The starting design is a 67-residue helical minibinder with no reliably predicted position on its target, 2-phospho-L-lactate guanylyltransferase from Sphingomonadales. All structures and binding effects here come from a computer model, not from measurement.

Target sequence: MAWTALVPIRTGPAGKSRLKGVLDADARGRLALDMARHVIDVLAQCPGIDRIVVLSNEAFDHPAAVWAKDGGQGLNAEISAFRNGFGASPLLVIHADLPLLARDDVDALLDAATRHGAALATDRLGQGTNALALADGRSFSFQFGQGSRILHCGADVAMPVLQRTGLSADLDTPADLEFLQERGLRV

Starting design: MARRITRERFEESGPLHPRAVEDALEDFERRTGLRGGRARREFRKTPIYRAYKGAFDRIREAYRRQQ

Predicted structure:
Amino acid sequence: MAWTALVPIRTGPAGKSRLKGVLDADARGRLALDMARHVIDVLAQCPGIDRIVVLSNEAFDHPAAVWAKDGGQGLNAEISAFRNGFGASPLLVIHADLPLLARDDVDALLDAATRHGAALATDRLGQGTNALALADGRSFSFQFGQGSRILHCGADVAMPVLQRTGLSADLDTPADLEFLQERGLRV
Amino acid sequence: MARRITRERFEESGPLHPRAVEDALEDFERRTGLRGGRARREFRKTPIYRAYKGAFDRIREAYRRQQ
């Protein structure tokens, strides 16, 4: 199965601003870029992924990915427009801030989506959506944001929810940084 | 008789994790300055609350059909 992976990258103040108390602006910027490059490198090694697209307001340079400009309509509208406009099915949407992501994590999510039509990877607290895989052209309402796990489960009630460390351990807060440093993240 | 979300039910809601609703209410309180019962009443009128309730209702209906 030939998956398209869409990787949204946010450069605004809401993303990593919670790390201002522990990392300066240069360190936060380097960390965000390093994590995004790591996620794309992992996706490039996945045999099921045929195309990697970075969705961002600024161009992102990586040999394995193409850039799609974020049109400013909001994440959910931009994902919907991408899926419909490019016929991107099967589609994986995955966040760029997953420093522990491994190929086996992506393979597990795609396998679950293939078996069930769709699959979701939640965050450490079980509240959000760090990755969402749609194996076919099904109707789906993207609702990334606060509390998105339950909203997405409401959009597809049979969808399995995975909580593997490489998919669940996103980096947003000082507590996340501590958790990840305990597991080998070097800043 | 039509069900309504009481304060008790709101705080003890269903098999899906209620944390998302609590976090959204806290964010609403922060944004509006409203507190207590007034905050809860106004929060229930918001699009985000309706989205959570819709998701809860769809999941409950699907569960009911499996029995």
């Amino acid at each position: 199965m030939a998956w398209t992976a869409l990787v949204p990258i946010r450069t605004g103040p809401a993303g990593k601003s919670r790390l201002k108390g522990v990392l300066d602006a240069d360190a936060r910027g380097r960390l965000a870029l390093d994590m995004a490059r790591h996620v794309i490198d992992v996706l490039a090694q996945c045999p099921g992924i045929d195309r990697i697209v970075v969705l961002s307001n600024e161009a992102f340079d990586h040999p394995a990915a193409v850039w799609a400009k974020d049109g400013g309509q909001g994440l959910n509208a931009e994902i919907s427009a991408f899926r419909n406009g490019f016929g991107a099915s099967p589609l994986l949407v995955i966040h760029a801030d997953l420093p522990l992501l491994a190929r086996d994590d992506v393979d597990a999510l795609l396998d679950a989506a293939t078996r069930h039509g769709a699959a979701l990877a939640t965050d450490r607290l079980g509240q959000g959506t760090n990755a969402l895989a749609l194996a076919d052209g099904r109707s789906f309402s993207f609702q990334f944001g606060q509390g998105s796990r339950i909203l997405h489960c409401g959009a597809d009630v049979a969808m399995p929810v995975l909580q593997r460390t490489g998919l669940s351990a996103d980096l947003d807060t000082p507590a996340d940084l501590e958790f990840l440093q305990e597991r080998g993240l070097r800043v | 008789m039509a069900r309504r979300i009481t304060r008790e039910r709101f705080e003890e809601s269903g098999p899906l994790h209620p944390r998302a609703v609590e976090d959204a209410l806290e964010d609403f309180e922060r944004r509006t300055g409203l507190r207590g019962g007034r905050a809860r009443r106004e929060f229930r009128k918001t699009p985000i609350y309706r989205a959570y309730k819709g998701a809860f209702d769809r999941i409950r209906e699907a569960y009911r059909r499996q029995q």

Each design is made from the baseline, the best design so far, and compared with it. Edits are always in the binder, and residues numbered above 67 belong to the target.

## Positions 13 and 48

What does S13A/I48Q do for the starting design?

It scores above the start and becomes the baseline. The binder now has a defined position, with Q48 in helix 3 making a hydrogen bond to target Q146 that an isoleucine side chain could not. A13 in helix 1 has no consistent target contact, though alanine generally favors helices. Either edit could contribute.

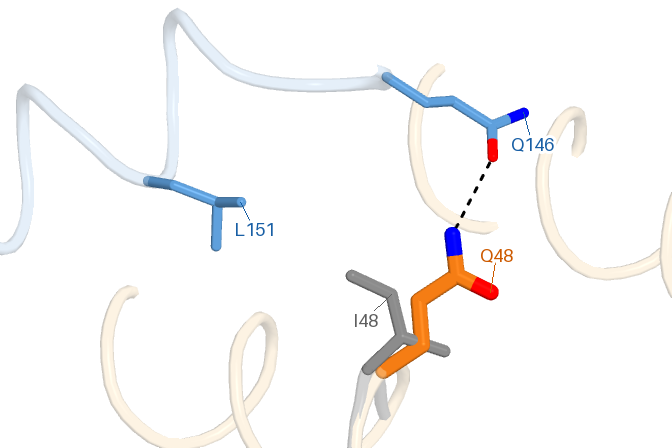
I48Q is shown with target Q146 and L151, with the old side chain gray, the new one orange and the target's residues blue. These views use one predicted model apiece and draw its polar contacts as dashes; the text follows the consensus of the predictions, so the two can differ.

## Positions 9 and 20

How does R9Y/A20T fare?

This design scores far below the baseline and cannot be placed reliably. In the baseline's helix 1, R9 rests against target C153 and hydrogen-bonds to the backbone of V157 and M159, while A20 grazes G147. Losing arginine's bonds or crowding in a branched threonine could be responsible.

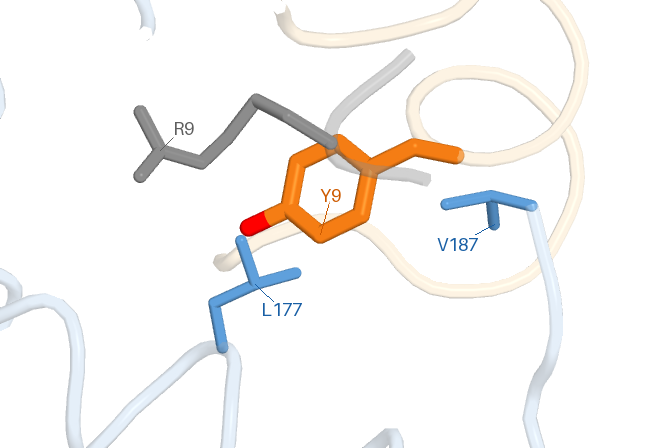
R9Y is shown with target L177 and V187, with the old binder overlaid on the new pose.

## Positions 9 and 18

And what about R9Y/P18E?

It scores far above the baseline, and both edits carry forward. Y9 keeps a hydrogen bond to the target's M159 backbone and trades the C153 and V157 contacts for packing against A158. Binder R3 gains a bond to the V157 backbone and L16 settles against R149 and I150, while F56 leaves I150 and I59 leaves I150 and V157.

Position 18 has no lasting target contact before or after, but removing proline may steady helix 1. R9Y's opposite outcomes show that its companion edit matters.

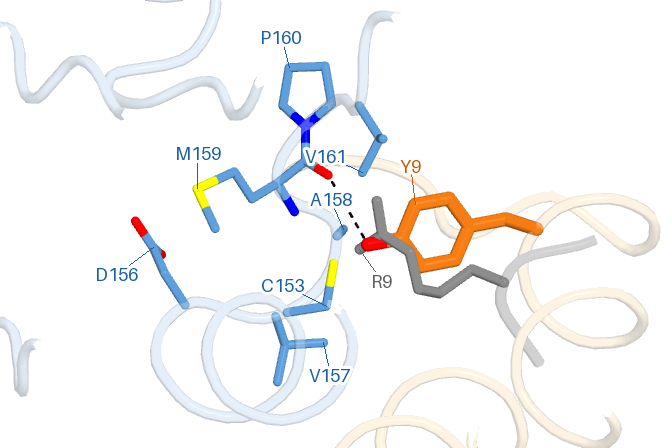
R9Y is shown with target C153 and D156 through V161.

## Positions 12 and 52

What follows from E12R/Y52T?

The score falls far below the baseline, and the pose becomes uncertain. E12 forms a salt bridge with target R149, which arginine would likely repel. Y52 in helix 3 hydrogen-bonds to the Q146 backbone and covers G147, I150 and L151, a span probably beyond threonine. Either loss might suffice.

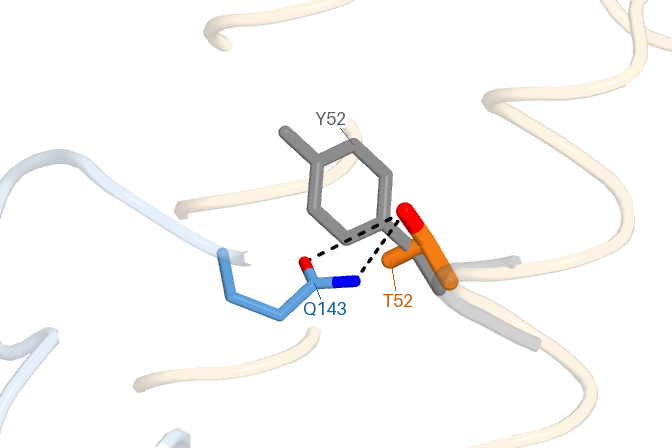
Y52T is shown with target Q143, with the old binder superimposed on the new pose.

## Positions 19 and 58

Where does R19A/R58W land?

It lands far below the baseline, without a dependable placement. R19 in helix 1 lies against target Q127, and R58 in helix 3 hydrogen-bonds to the G154 backbone. Alanine probably lacks the reach for the first contact, and rigid tryptophan may lack the geometry for the second.

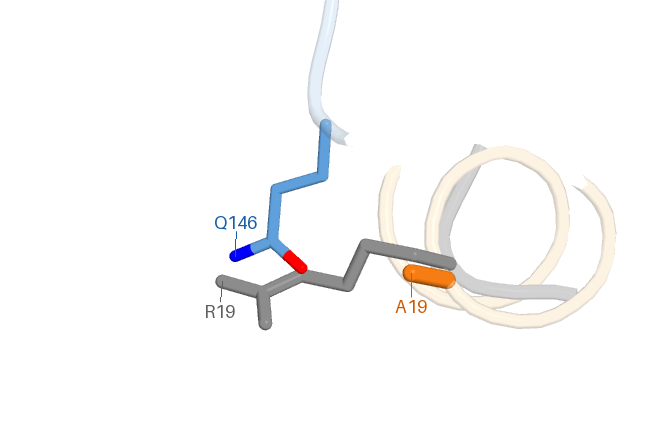
R19A appears with target Q146, with the old binder overlaid on the new pose.

## Positions 23 and 52

How does D23N/Y52W compare?

It scores far below the baseline, and the model cannot settle on a pose. D23 only brushes target Q146, whereas Y52 both bonds and packs there. The larger tryptophan, which lacks tyrosine's hydroxyl, is the likelier cause, though the edits are not separated.

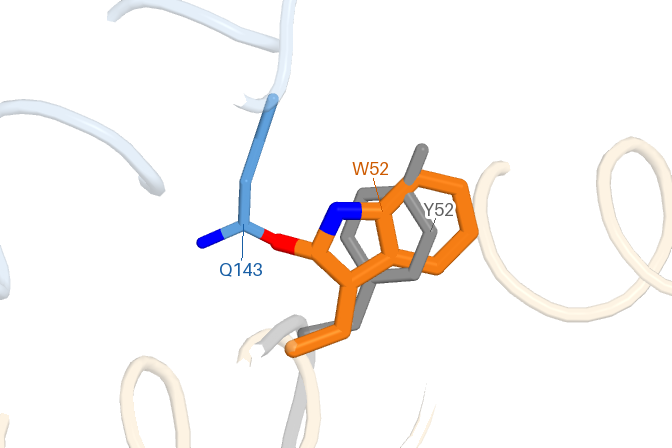
Y52W appears with target Q143, with the old binder aligned to the new pose.

## Positions 3 and 20

What happens with R3W/A20S?

The result is a score far below the baseline. R3, in a loop, hydrogen-bonds to the target backbone at H116 and V157 and forms a salt bridge with D156. W3 lies against H116, A158, M159 and P160 but makes none of those bonds, suggesting that packing is a poor substitute.

S20 loses alanine's faint contact with Q127. Binder Y9 also comes off A158 and R19 off Q127, although A62 reaches V157.

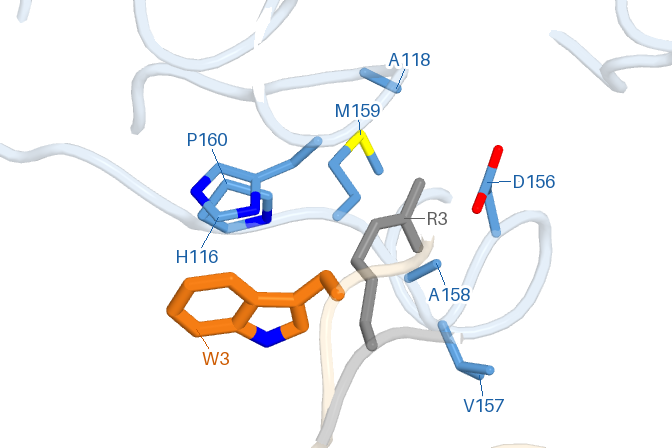
R3W is shown with target H116, A118 and D156 through P160.

## Positions 16 and 51

What is the effect of L16Y/A51M?

The design scores about level with the baseline, so neither edit is kept. Y16 retains leucine's packing against target R149 and I150 but loses Q127, while M51 turns alanine's light touch on L151 into real packing. Binder D23 gains a backbone hydrogen bond with Q146, and I5 loses contact with V157. The gains and losses may cancel.

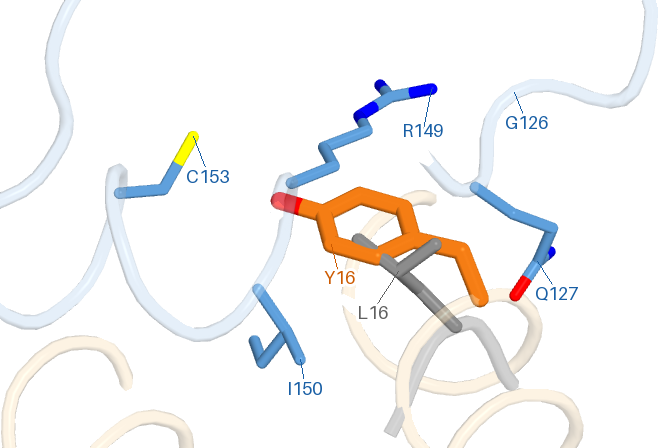
L16Y is shown with target G126, Q127, R149, I150 and C153.

## Positions 20 and 51

How does the interface respond to A20D/A51R?

Its score drops far below the baseline, with no trustworthy pose. A20 just reaches target Q127, G147 and I150, and A51 skims L151. Both edits put charge beside hydrophobic side chains, where shedding water is probably costly.

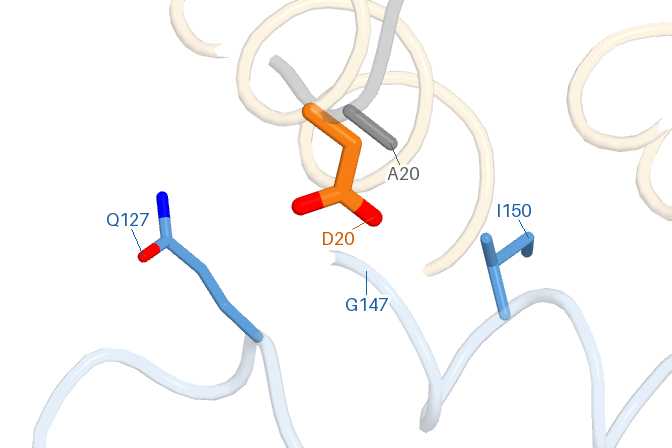
A20D is shown with target Q127, G147 and I150.

## Positions 3 and 59

What comes of R3W/I59D?

The pair scores far below the baseline and leaves the binder's position unresolved. Besides removing the arginine that pairs with target D156, it replaces I59, which sits against C153 and G154. Aspartate would likely suit that uncharged patch poorly.

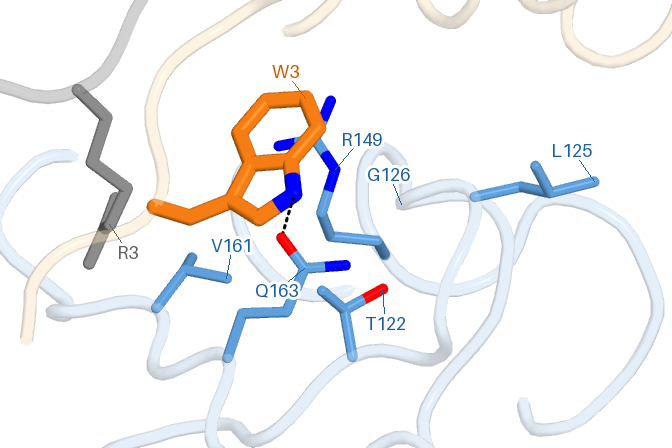
R3W is shown with target T122, L125, G126, R149, V161 and Q163, with the old binder overlaid on the new pose.

## Positions 3 and 58

Where does R3L/R58I stand?

It stands far below the baseline in score, and its placement is unreliable. Both arginines donate hydrogen bonds to the target backbone, R3 at H116 and V157 and R58 at G154. Leucine and isoleucine side chains can neither do this nor pair with D156, which plausibly explains the drop.

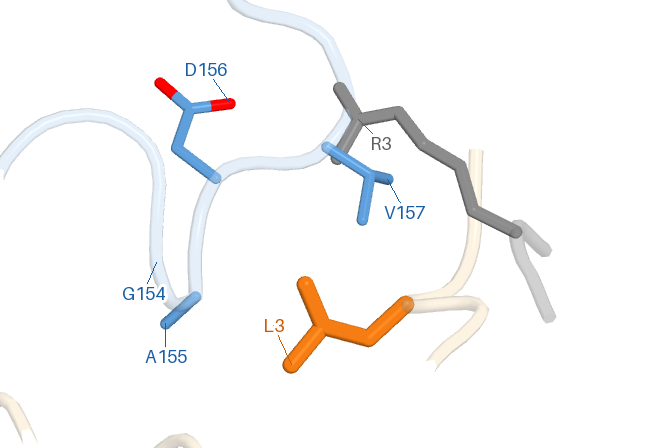
R3L appears with target G154 through V157, with the old binder superimposed on the new pose.

## Positions 52 and 55

What does Y52W/A55Y do in helix 3?

It sends the score far below the baseline, and no clear pose emerges. Y52 and A55 both nestle against target I150 and L151, so enlarging them may hold the helix away. Both designs containing Y52W fare poorly, but neither tests it alone.

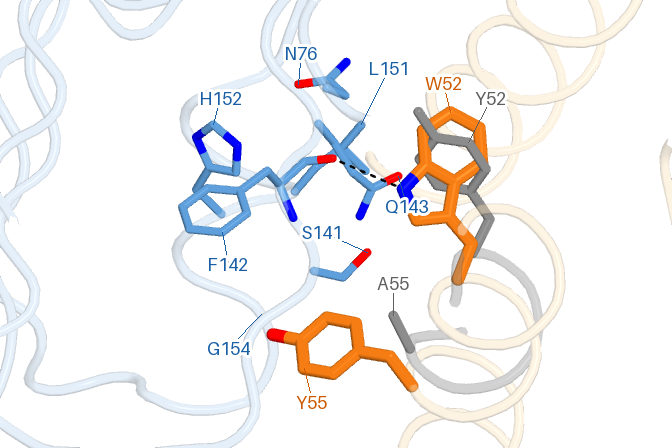
Y52W/A55Y is shown with target residues including Q143, L151, H152 and G154, with the old binder aligned to the new pose.

## Positions 3 and 9

How does R3V/Y9F turn out?

This design scores far below the baseline, with its position in doubt. Valine cannot make R3's salt bridge to target D156, and phenylalanine lacks the hydroxyl that presumably links Y9 to the M159 backbone. This target loop seems to need polar partners.

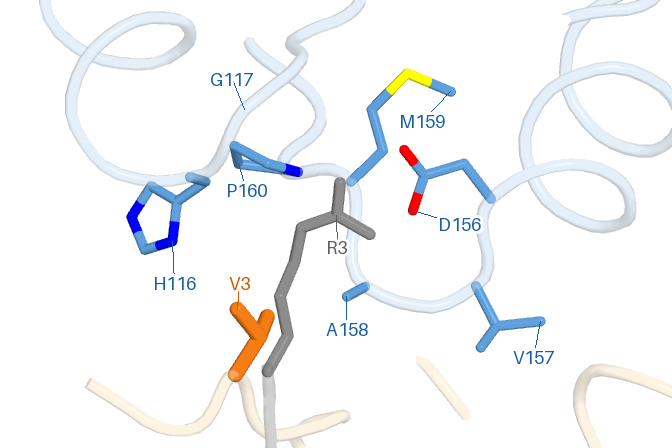
R3V is shown with target H116, G117 and D156 through P160.

## Positions 24 and 27

What changes with A24Q/D27L in helix 1?

The score ends up far below the baseline. A24 grazes target Q146 and D27 hydrogen-bonds to it, but neither replacement holds a target contact. Binder Q48 also loses its bond to Q146, R19 leaves Q127 and A55 leaves I150, suggesting a disturbance that spreads across both contacting helices.

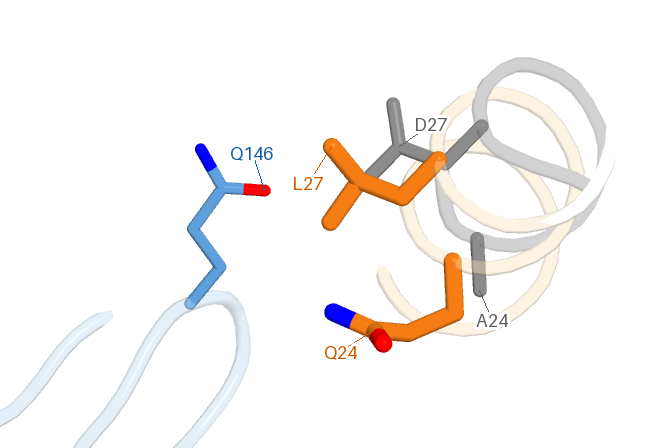
A24Q/D27L is shown with target Q146.

## Positions 9 and 27

How does Y9R/D27S fare?

It scores above the baseline, and both edits are kept. R9 gives up tyrosine's packing against target A158 but hydrogen-bonds to the backbone of V157 as well as M159. S27 preserves the bond to Q146, so that contact needs no charge. Binder A62 gains packing against V157, while R3 loses its bond there. Neither edit can be credited alone.

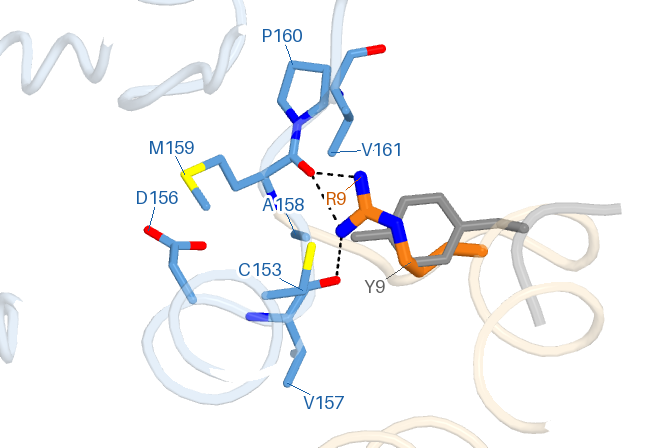
Y9R is shown with target C153 and D156 through V161.

## What the target wants

The Y9R/D27S design is the best overall, scoring far above the start with a confidently predicted interface. With R9 restored, its net edits are S13A/P18E/D27S/I48Q.

Final design: MARRITRERFEEAGPLHERAVEDALESFERRTGLRGGRARREFRKTPQYRAYKGAFDRIREAYRRQQ

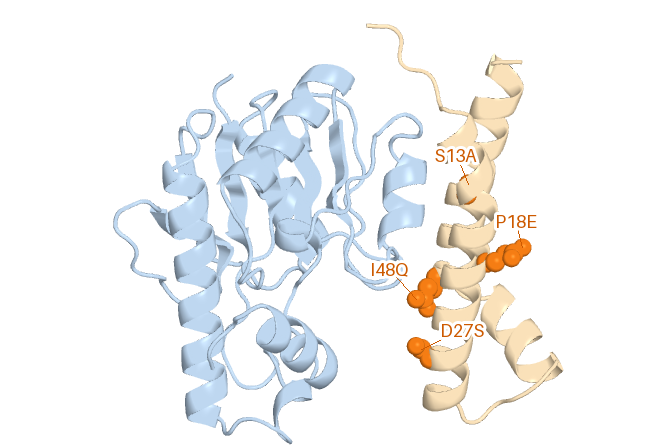
The final complex shows the target in pale blue and the binder in pale orange, with side chains that differ from the start as orange spheres.

The predictions favor close packing around target I150 and L151, supplied by L16, a tyrosine at 52 and a small residue at 55. Nonpolar I59 and A62 extend that surface to C153, G154 and V157.

Around this core they favor polar partners. Arginines at 3, 9 and 58 bond to the target backbone, R3 pairs with D156, E12 pairs with R149, and R19 lies against Q127. Hydrogen-bonding side chains at 27 and 48 meet Q146. Helix-friendly residues at 13 and 18 may help indirectly.

Larger uncharged residues at 16 and 51 appear tolerated together. The predictions disfavor designs with hydrophobic replacements at 3, 27 or 58, extra bulk at 20 or 55, threonine or tryptophan at 52, reversed charge at 12, or new charge at 20, 51 or 59. Because every edit comes in a pair, these single-position preferences remain inferences.